Minibinder variants against a halobacterial nucleoside deaminase

Target, a nucleoside deaminase from Halobacteria: MAAPNFDEFDHDAHMRETFELAREATARGDKPFGTVLVRDDTVIMSDSNRESTEDDIRRHPELHLAYRACREYDADERAAMVMYTSTEPCPMCAGGMATAGFGRVAYSVGSDEIAAFTGSEPTVRCAEILDGVSDVVGPLLNEEGRQVHQEYGW

Starting binder: SEEERRFKKQALQALFGAIAMYPAKDEAEVEKAIDFVINGYAVGRMSPEQKEALKDYLRETFSPKNFEEIEEALKEAMQ

The two are predicted to dock like this:
């Protein structure tokens, strides 16, 4: 029971915001990924994927928000945050998130499911990279999250 | 093996992510990031010998390169 305050957050509302962000990304021509950072049940940062349209692999929203959080908040403040993200972070993003040290990471669609959509091999799970750093929770609202990827049409 | 290559590629991806937070300026910062990736990625999954081999791989991969060269290599690998 490391973070009972996190369990009181409106997880569904925050995760649904990531689906809206993911759809904004696809409307722009990017892959469907959306992410929010939440503190005290309030979204303090959000981002949608801009990897393709900005030609920058660092613009996966998880990595970008981890970068911004490290610049704007200290370690204790970041440990009080929950990251909600529409898709389980890839190993690159998980590496940056491990540096950021968020208290919890919640995802909707797992990397194994993305591998199925794309016909690729599953990647290492972000919980393995974040072990001892962040409490990883998922899937949350999985069917709603999968629908975003189905609409995209990998 | 293909599984070993995939494991190393994913470790390289995680290292890049960790370094992107604090653009590496010298070898000491790269070494900290390597330790971070190994402690997070390999805990409970690798023998001490395997961990040292992975650390050597990461050191060799990042030692002669700057951030831009590593980023370009990852863009190609993530295609």
């Amino acid at each position: 029971m490391a973070a009972p305050n996190f369990d009181e957050f409106d997880h569904d509302a925050h995760m649904r915001e990531t689906f809206e962000l993911a759809r904004e990304a696809t409307a722009r021509g990017d892959k469907p990924f959306g992410t929010v950072l939440v503190r005290d049940d309030t979204v303090i940062m959000s981002d949608s994927n801009r990897e393709s349209t900005e030609d920058d692999i660092r613009r996966h929203p998880e990595l970008h928000l981890a970068y911004r959080a490290c610049r704007e908040y200290d370690a204790d403040e970041r440990a009080a945050m929950v990251m909600y993200t529409s898709t389980e972070p890839c190993p690159m993003c998980a590496g940056g998130m491990a540096t950021a040290g968020f208290g919890r990471v919640a995802y909707s669609v797992g990397s194994d499911e993305i591998a199925a959509f794309t016909g690729s091999e599953p990647t290492v799970r972000c919980a393995e990279i974040l072990d001892g750093v962040s409490d990883v929770v998922g899937p949350l609202l999985n069917e709603e999250g999968r629908q975003v990827h189905q609409e995209y049409g990998w | 093996s293909e599984e070993e290559r995939r494991f190393k590629k994913q470790a390289l991806q995680a290292l890049f992510g960790a370094i992107a937070m604090y653009p590496a300026k010298d070898e000491a910062e790269v070494e900290k990031a390597i330790d971070f990736v190994i402690n997070g990625y390999a805990v409970g999954r690798m023998s001490p010998e395997q961990k040292e081999a992975l650390k050597d791989y990461l050191r060799e991969t990042f030692s002669p390169k700057n951030f831009e060269e590593i980023e370009e290599a990852l863009k190609e690998a993530m295609q």

All structures and shifts in binding described here were computed, and none was checked by measurement.

Making A14E, A18P and M21K in the starting binder sent predicted binding down. The variant had no reliable pose, so its contacts could not be read. Binder Met21 had rested against target Ala66, Tyr67, Cys70, Gly96 and Thr99, and both alanines had lain near target Gly95. Charges on this largely nonpolar surface, or a proline in the first helix, could each have been responsible.

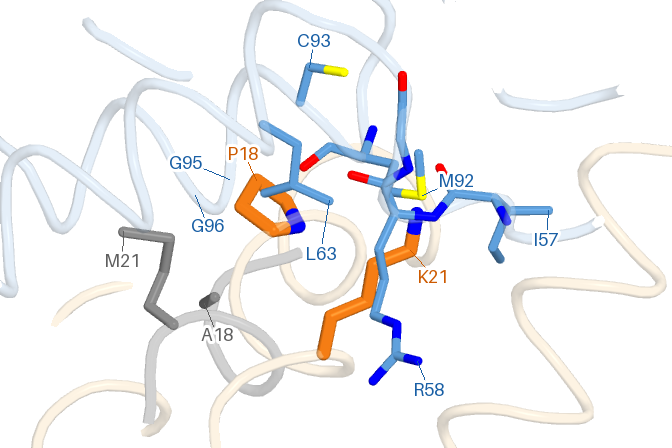
M21K and A18P laid onto the earlier pose near target Leu63, Met92, Gly95 and Gly96, with old side chains gray, new ones orange and target residues blue. Here and below, any dashes link polar atoms that lie close in one sampled model; the discussion ignores those that don't recur across predictions.

A18N with G40N and L74V was a predicted gain for binding. Binder Ala18 and Gly40 had only grazed the target. Asn18 now hydrogen-bonded to target Thr99 and the Gly95 backbone, while Asn40 lay against target Ile129 and bonded to the backbone there and at Asp131. Binder Val74 kept the leucine's contact with target Ile57. The amides plausibly helped by pairing with exposed backbone groups, though no change was tested alone. This variant became the incumbent.

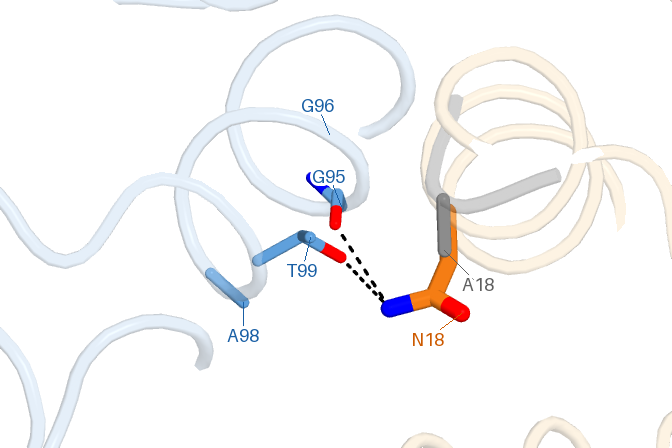
A18N with target Gly95, Gly96, Ala98 and Thr99.

Under A14G, M21Y and Y41L, modelled binding was far worse. No dependable pose emerged. Glycine may have loosened the first helix, tyrosine may have been too bulky for the methionine's site by target Ala66 and Tyr67, and leucine may have fitted target Val124 less well than a ring. The incumbent stayed.

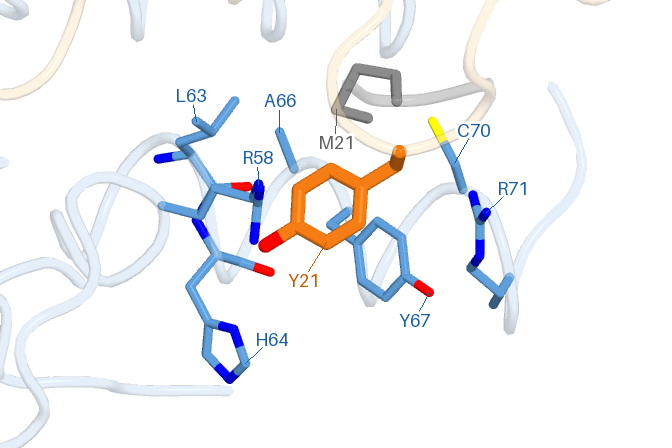
M21Y laid onto the earlier pose near target Leu63, Ala66, Tyr67 and Cys70.

According to the prediction, the M21V and Y41F variant bound better than the incumbent. Binder Val21 reached the same target residues as methionine with a shorter side chain. Phe41 touched both Val124 and Ile129 of the target, where tyrosine had touched only Val124. A ring without a hydroxyl may have suited this aliphatic patch better. Both changes were carried forward.

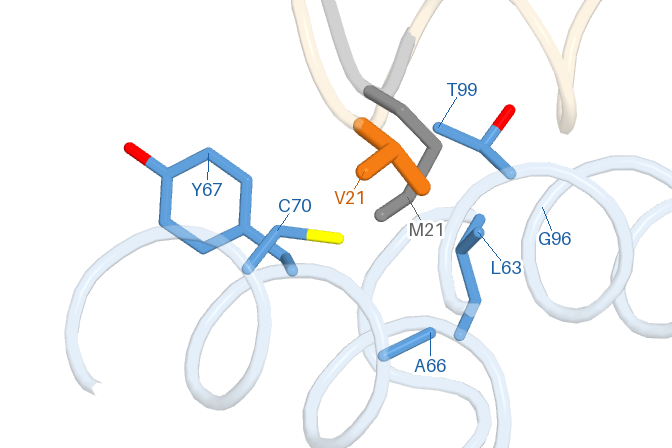
M21V with target Ala66, Tyr67, Cys70, Gly96 and Thr99.

Edited by Q13M, N40K and F41V, the binder was expected to bind about as strongly. Binder Met13 added target Cys90 to the glutamine's contacts with Pro91 and Met92. Lys40 still touched target Ile129 but bonded only to the Asp131 backbone, and Val41 fell out of steady contact. Gains and losses may have cancelled, and the incumbent was retained.

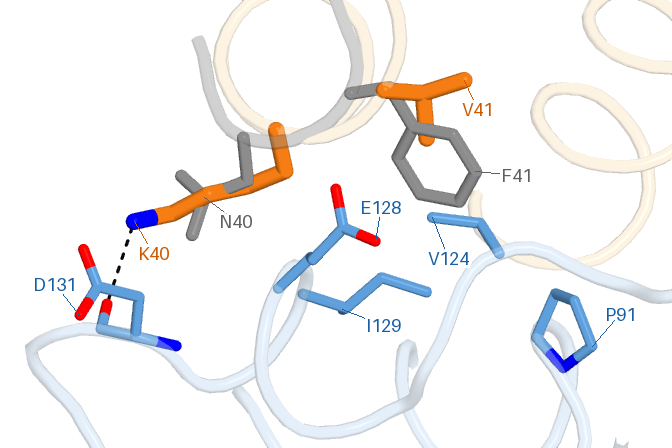
N40K and F41V with target Val124, Glu128, Ile129 and Asp131.

With Q10V, F36W and M78H in the binder, predicted binding went down. Binder Val10 touched target Pro91 and Val124 but could not replace the glutamine's hydrogen bond to the Val124 backbone. Trp36 kept target Ala98 and exchanged Val133 for Gly95 and Ile129, while His78 kept target Met92 and exchanged Ile57 for Cys90. Binder Asn40 also lost part of its hold. The missing glutamine bond was one possible cause among several.

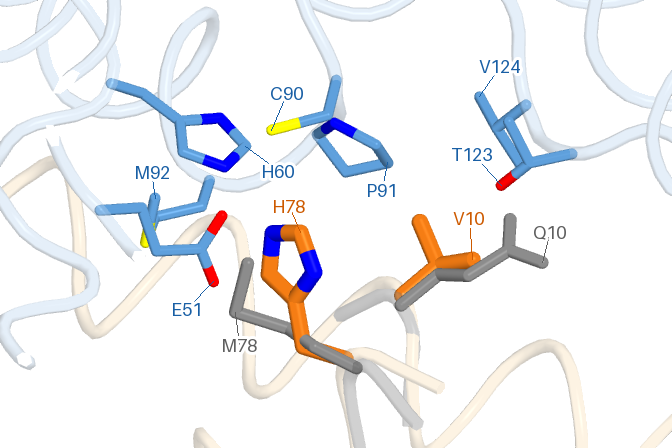
Q10V and M78H with target Cys90, Pro91, Met92 and Val124.

F16Y was essentially binding-neutral in the model. Either ring sat against target Ile57, Arg58 and Met92, and the added hydroxyl found no evident partner, suggesting that the ring did the work. The change was not adopted.

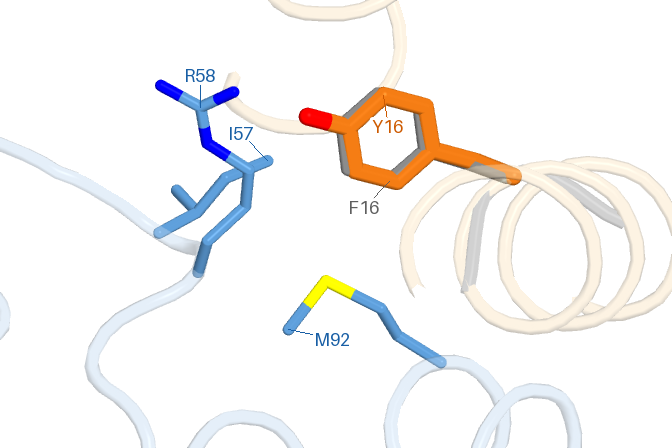
F16Y with target Ile57, Arg58 and Met92.

Under F7L, computed binding was better. Binder Phe7 had leaned on target Val124, whereas leucine hardly reached it, and binder Tyr22 lost its contacts with target Cys70. The contacts did not explain the gain. This variant became the incumbent.

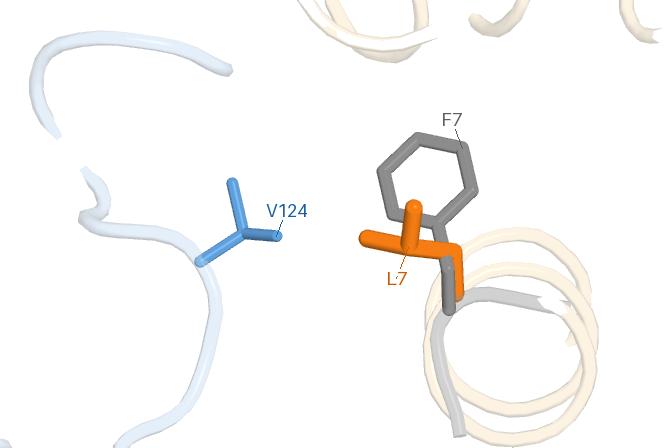
F7L with target Val124.

The prediction had the Q13T, E71L and K75R variant binding much like the incumbent, which stayed. Binder Thr13 kept target Met92 but lost Pro91. Leu71 gave up a salt bridge to target Arg58 while also removing a negative charge near target Asp56, effects that may have offset each other. Arg75 preserved the lysine's salt bridge to target Asp55 and its contact with Ile57.

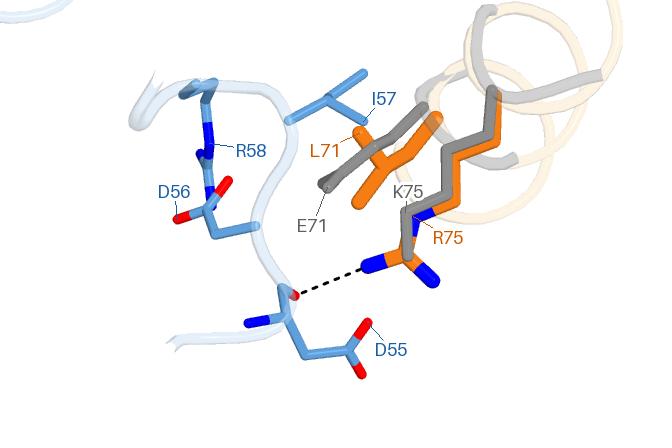
E71L and K75R with target Asp55, Asp56, Ile57 and Arg58.

Edited by A20V and V43K, the binder was predicted to bind less strongly. Binder Ala20 had only brushed target Tyr67, and the larger valine met target Arg58. In the binder loop, Lys43 formed a salt bridge to target Asp131, where valine had made no lasting contact. These added contacts did not account for the loss.

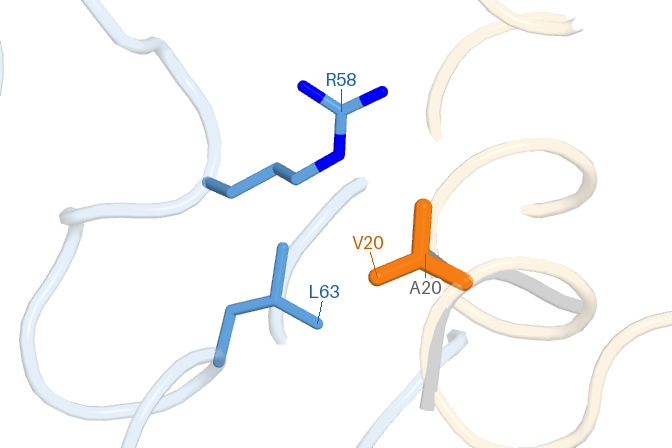
A20V with target Arg58 and Leu63.

Making F16Y, V21A and N40T sent predicted binding up. Binder Tyr16 kept the same neighbors. Ala21 touched only target Gly96 and Thr99, and Thr40 stayed on target Ile129 without the asparagine's backbone bonds. Elsewhere, binder Pro23 met target Tyr67, binder Lys25 bonded to target Thr99, and binder Phe36 moved from target Val133 to Ile129. Since F16Y alone had been neutral, the smaller residues may have helped by letting nearby parts of the binder settle closer. All three changes entered the incumbent.

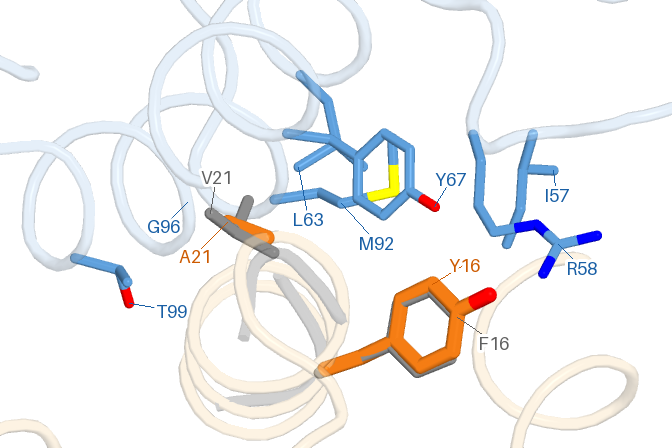
V21A and F16Y with target Ile57, Arg58, Met92, Gly96 and Thr99.

Q10I with A20V was a large predicted loss for binding. Binder Gln10 had hydrogen-bonded to the target backbone at Pro122 and Val124, whereas isoleucine offered only nonpolar contact with Pro91 and Val124. Val20 pressed against target Arg58 and Leu63, and the recently gained contacts of binder Pro23, Lys25 and Phe36 disappeared. Both lost bonds and crowding were plausible causes, consistent with the earlier variants containing Q10V or A20V.

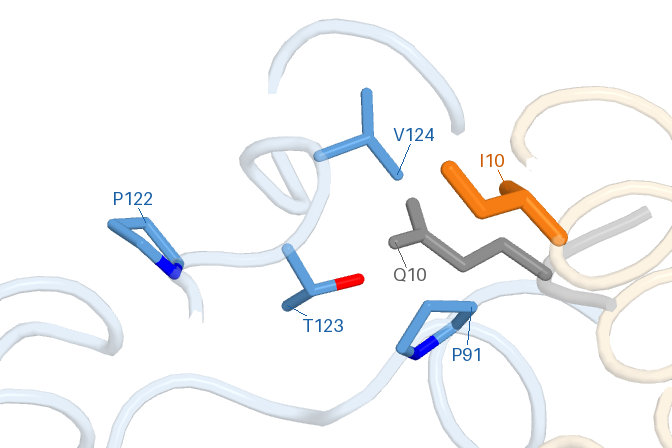
Q10I with target Pro91, Pro122, Thr123 and Val124.

Under V43K alone, modelled binding was worse. This time the lysine scarcely reached target Asp131, and binder Lys25 lost its bond to target Thr99. Lysine had now fared poorly with and without a salt bridge, so valine may have mattered to the binder loop's own shape.

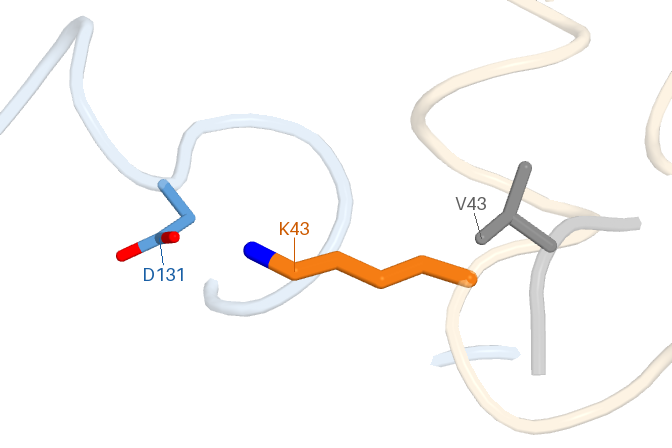
V43K with target Asp131.

According to the prediction, the Y22M, T40N and N66T variant bound worse than the incumbent. Binder Met22 lay more closely on target Cys70 and Thr99 than tyrosine had, and Asn40 regained backbone bonds to target Glu128, Ile129 and Asp131. Binder position 66 had no steady target contact either way. The bond from binder Lys25 to target Thr99 vanished again, but the contacts otherwise gave little reason for the decline.

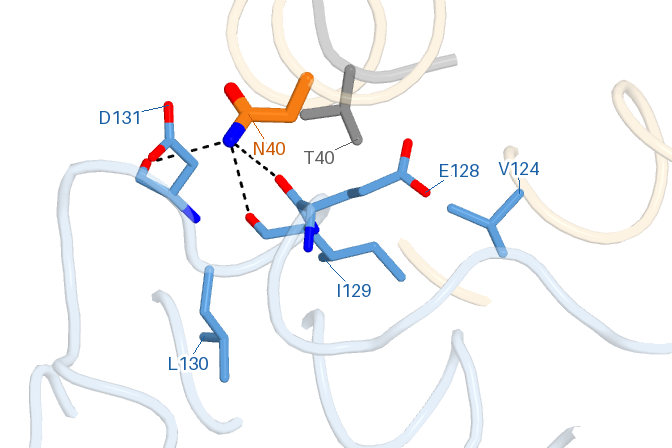
T40N with target Glu128, Ile129 and Asp131.

Edited by E2K and T40R, the binder was expected to bind about as strongly. Binder Lys2 turned a like-charge approach to target Glu121 into a salt bridge. Arg40 kept the contact with target Ile129 and bonded to the backbone there and at Glu128 and Asp131. Such polar pairings may have barely repaid the cost of shedding water. Neither change was kept.

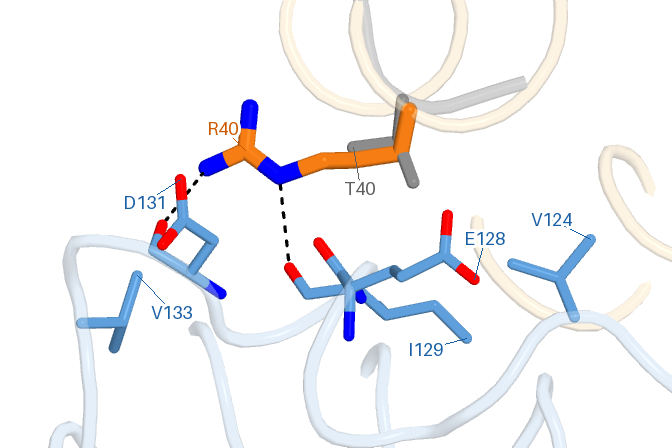
T40R with target Glu128, Ile129 and Asp131.

With A14F and R45F, predicted binding went down. Binder Phe14 reached target Ala94, Gly95, Ala98 and Ile129, while binder Phe36 lost the latter two, suggesting that one ring displaced the other. Phe45 made no steady contact, forfeiting the arginine's salt bridge to target Glu128 and its contact with Val124. Either change could have caused the loss.

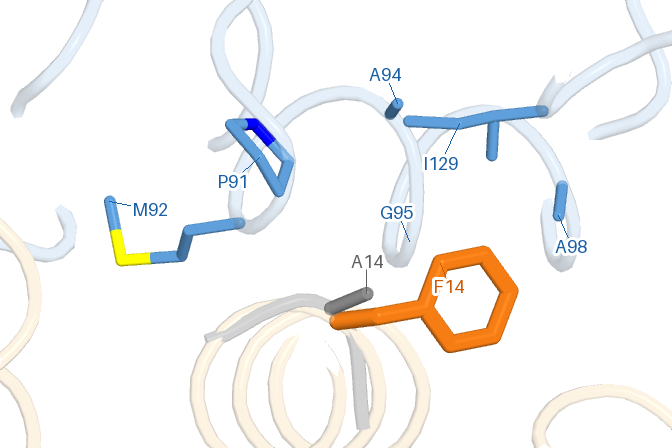
A14F with target Ala94, Gly95, Ala98 and Ile129.

The best design was the incumbent carrying F7L, F16Y, A18N, M21A, G40T, Y41F and L74V. It had a confidently modelled interface and was predicted to bind far better than the start.

Final binder: SEEERRLKKQALQALYGNIAAYPAKDEAEVEKAIDFVINTFAVGRMSPEQKEALKDYLRETFSPKNFEEIEEAVKEAMQ

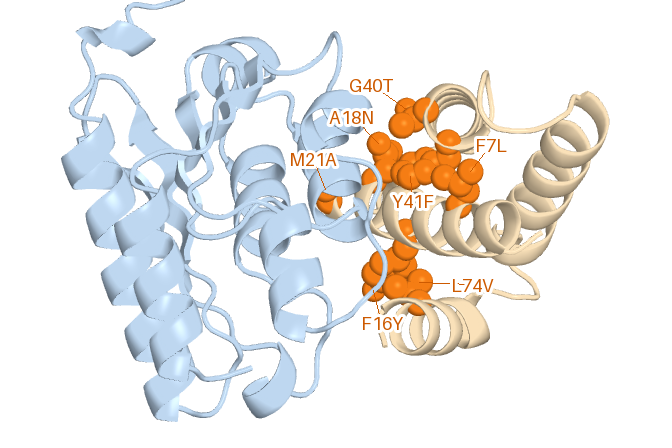
The final complex, with the target pale blue, the binder pale orange and side chains that differ from the start as orange spheres.

Overall, the predictions favored nonpolar cover on two target patches: a ring at binder position 16 with Val74 and Met78 around target Ile57 and Met92, and binder Phe36 and Phe41 across target Ala98, Val124 and Ile129. They favored amides at binder position 10, for the target's Pro122 and Val124 backbone, and at 18, for its Gly95 backbone and Thr99. The best design also kept binder Arg45 paired with target Glu128, and had small residues at binder positions 14, 20 and 21. Binder position 40 accepted several polar side chains, and position 7 did better with leucine than phenylalanine.

The clearest change to avoid was lysine at binder position 43. Variants also fared poorly with branched nonpolar residues at 10 or 20, proline at 18, lysine or tyrosine at 21, or any tested replacement of Ala14, although these always came with other changes. Extra salt bridges and hydrogen bonds did not reliably improve predicted binding.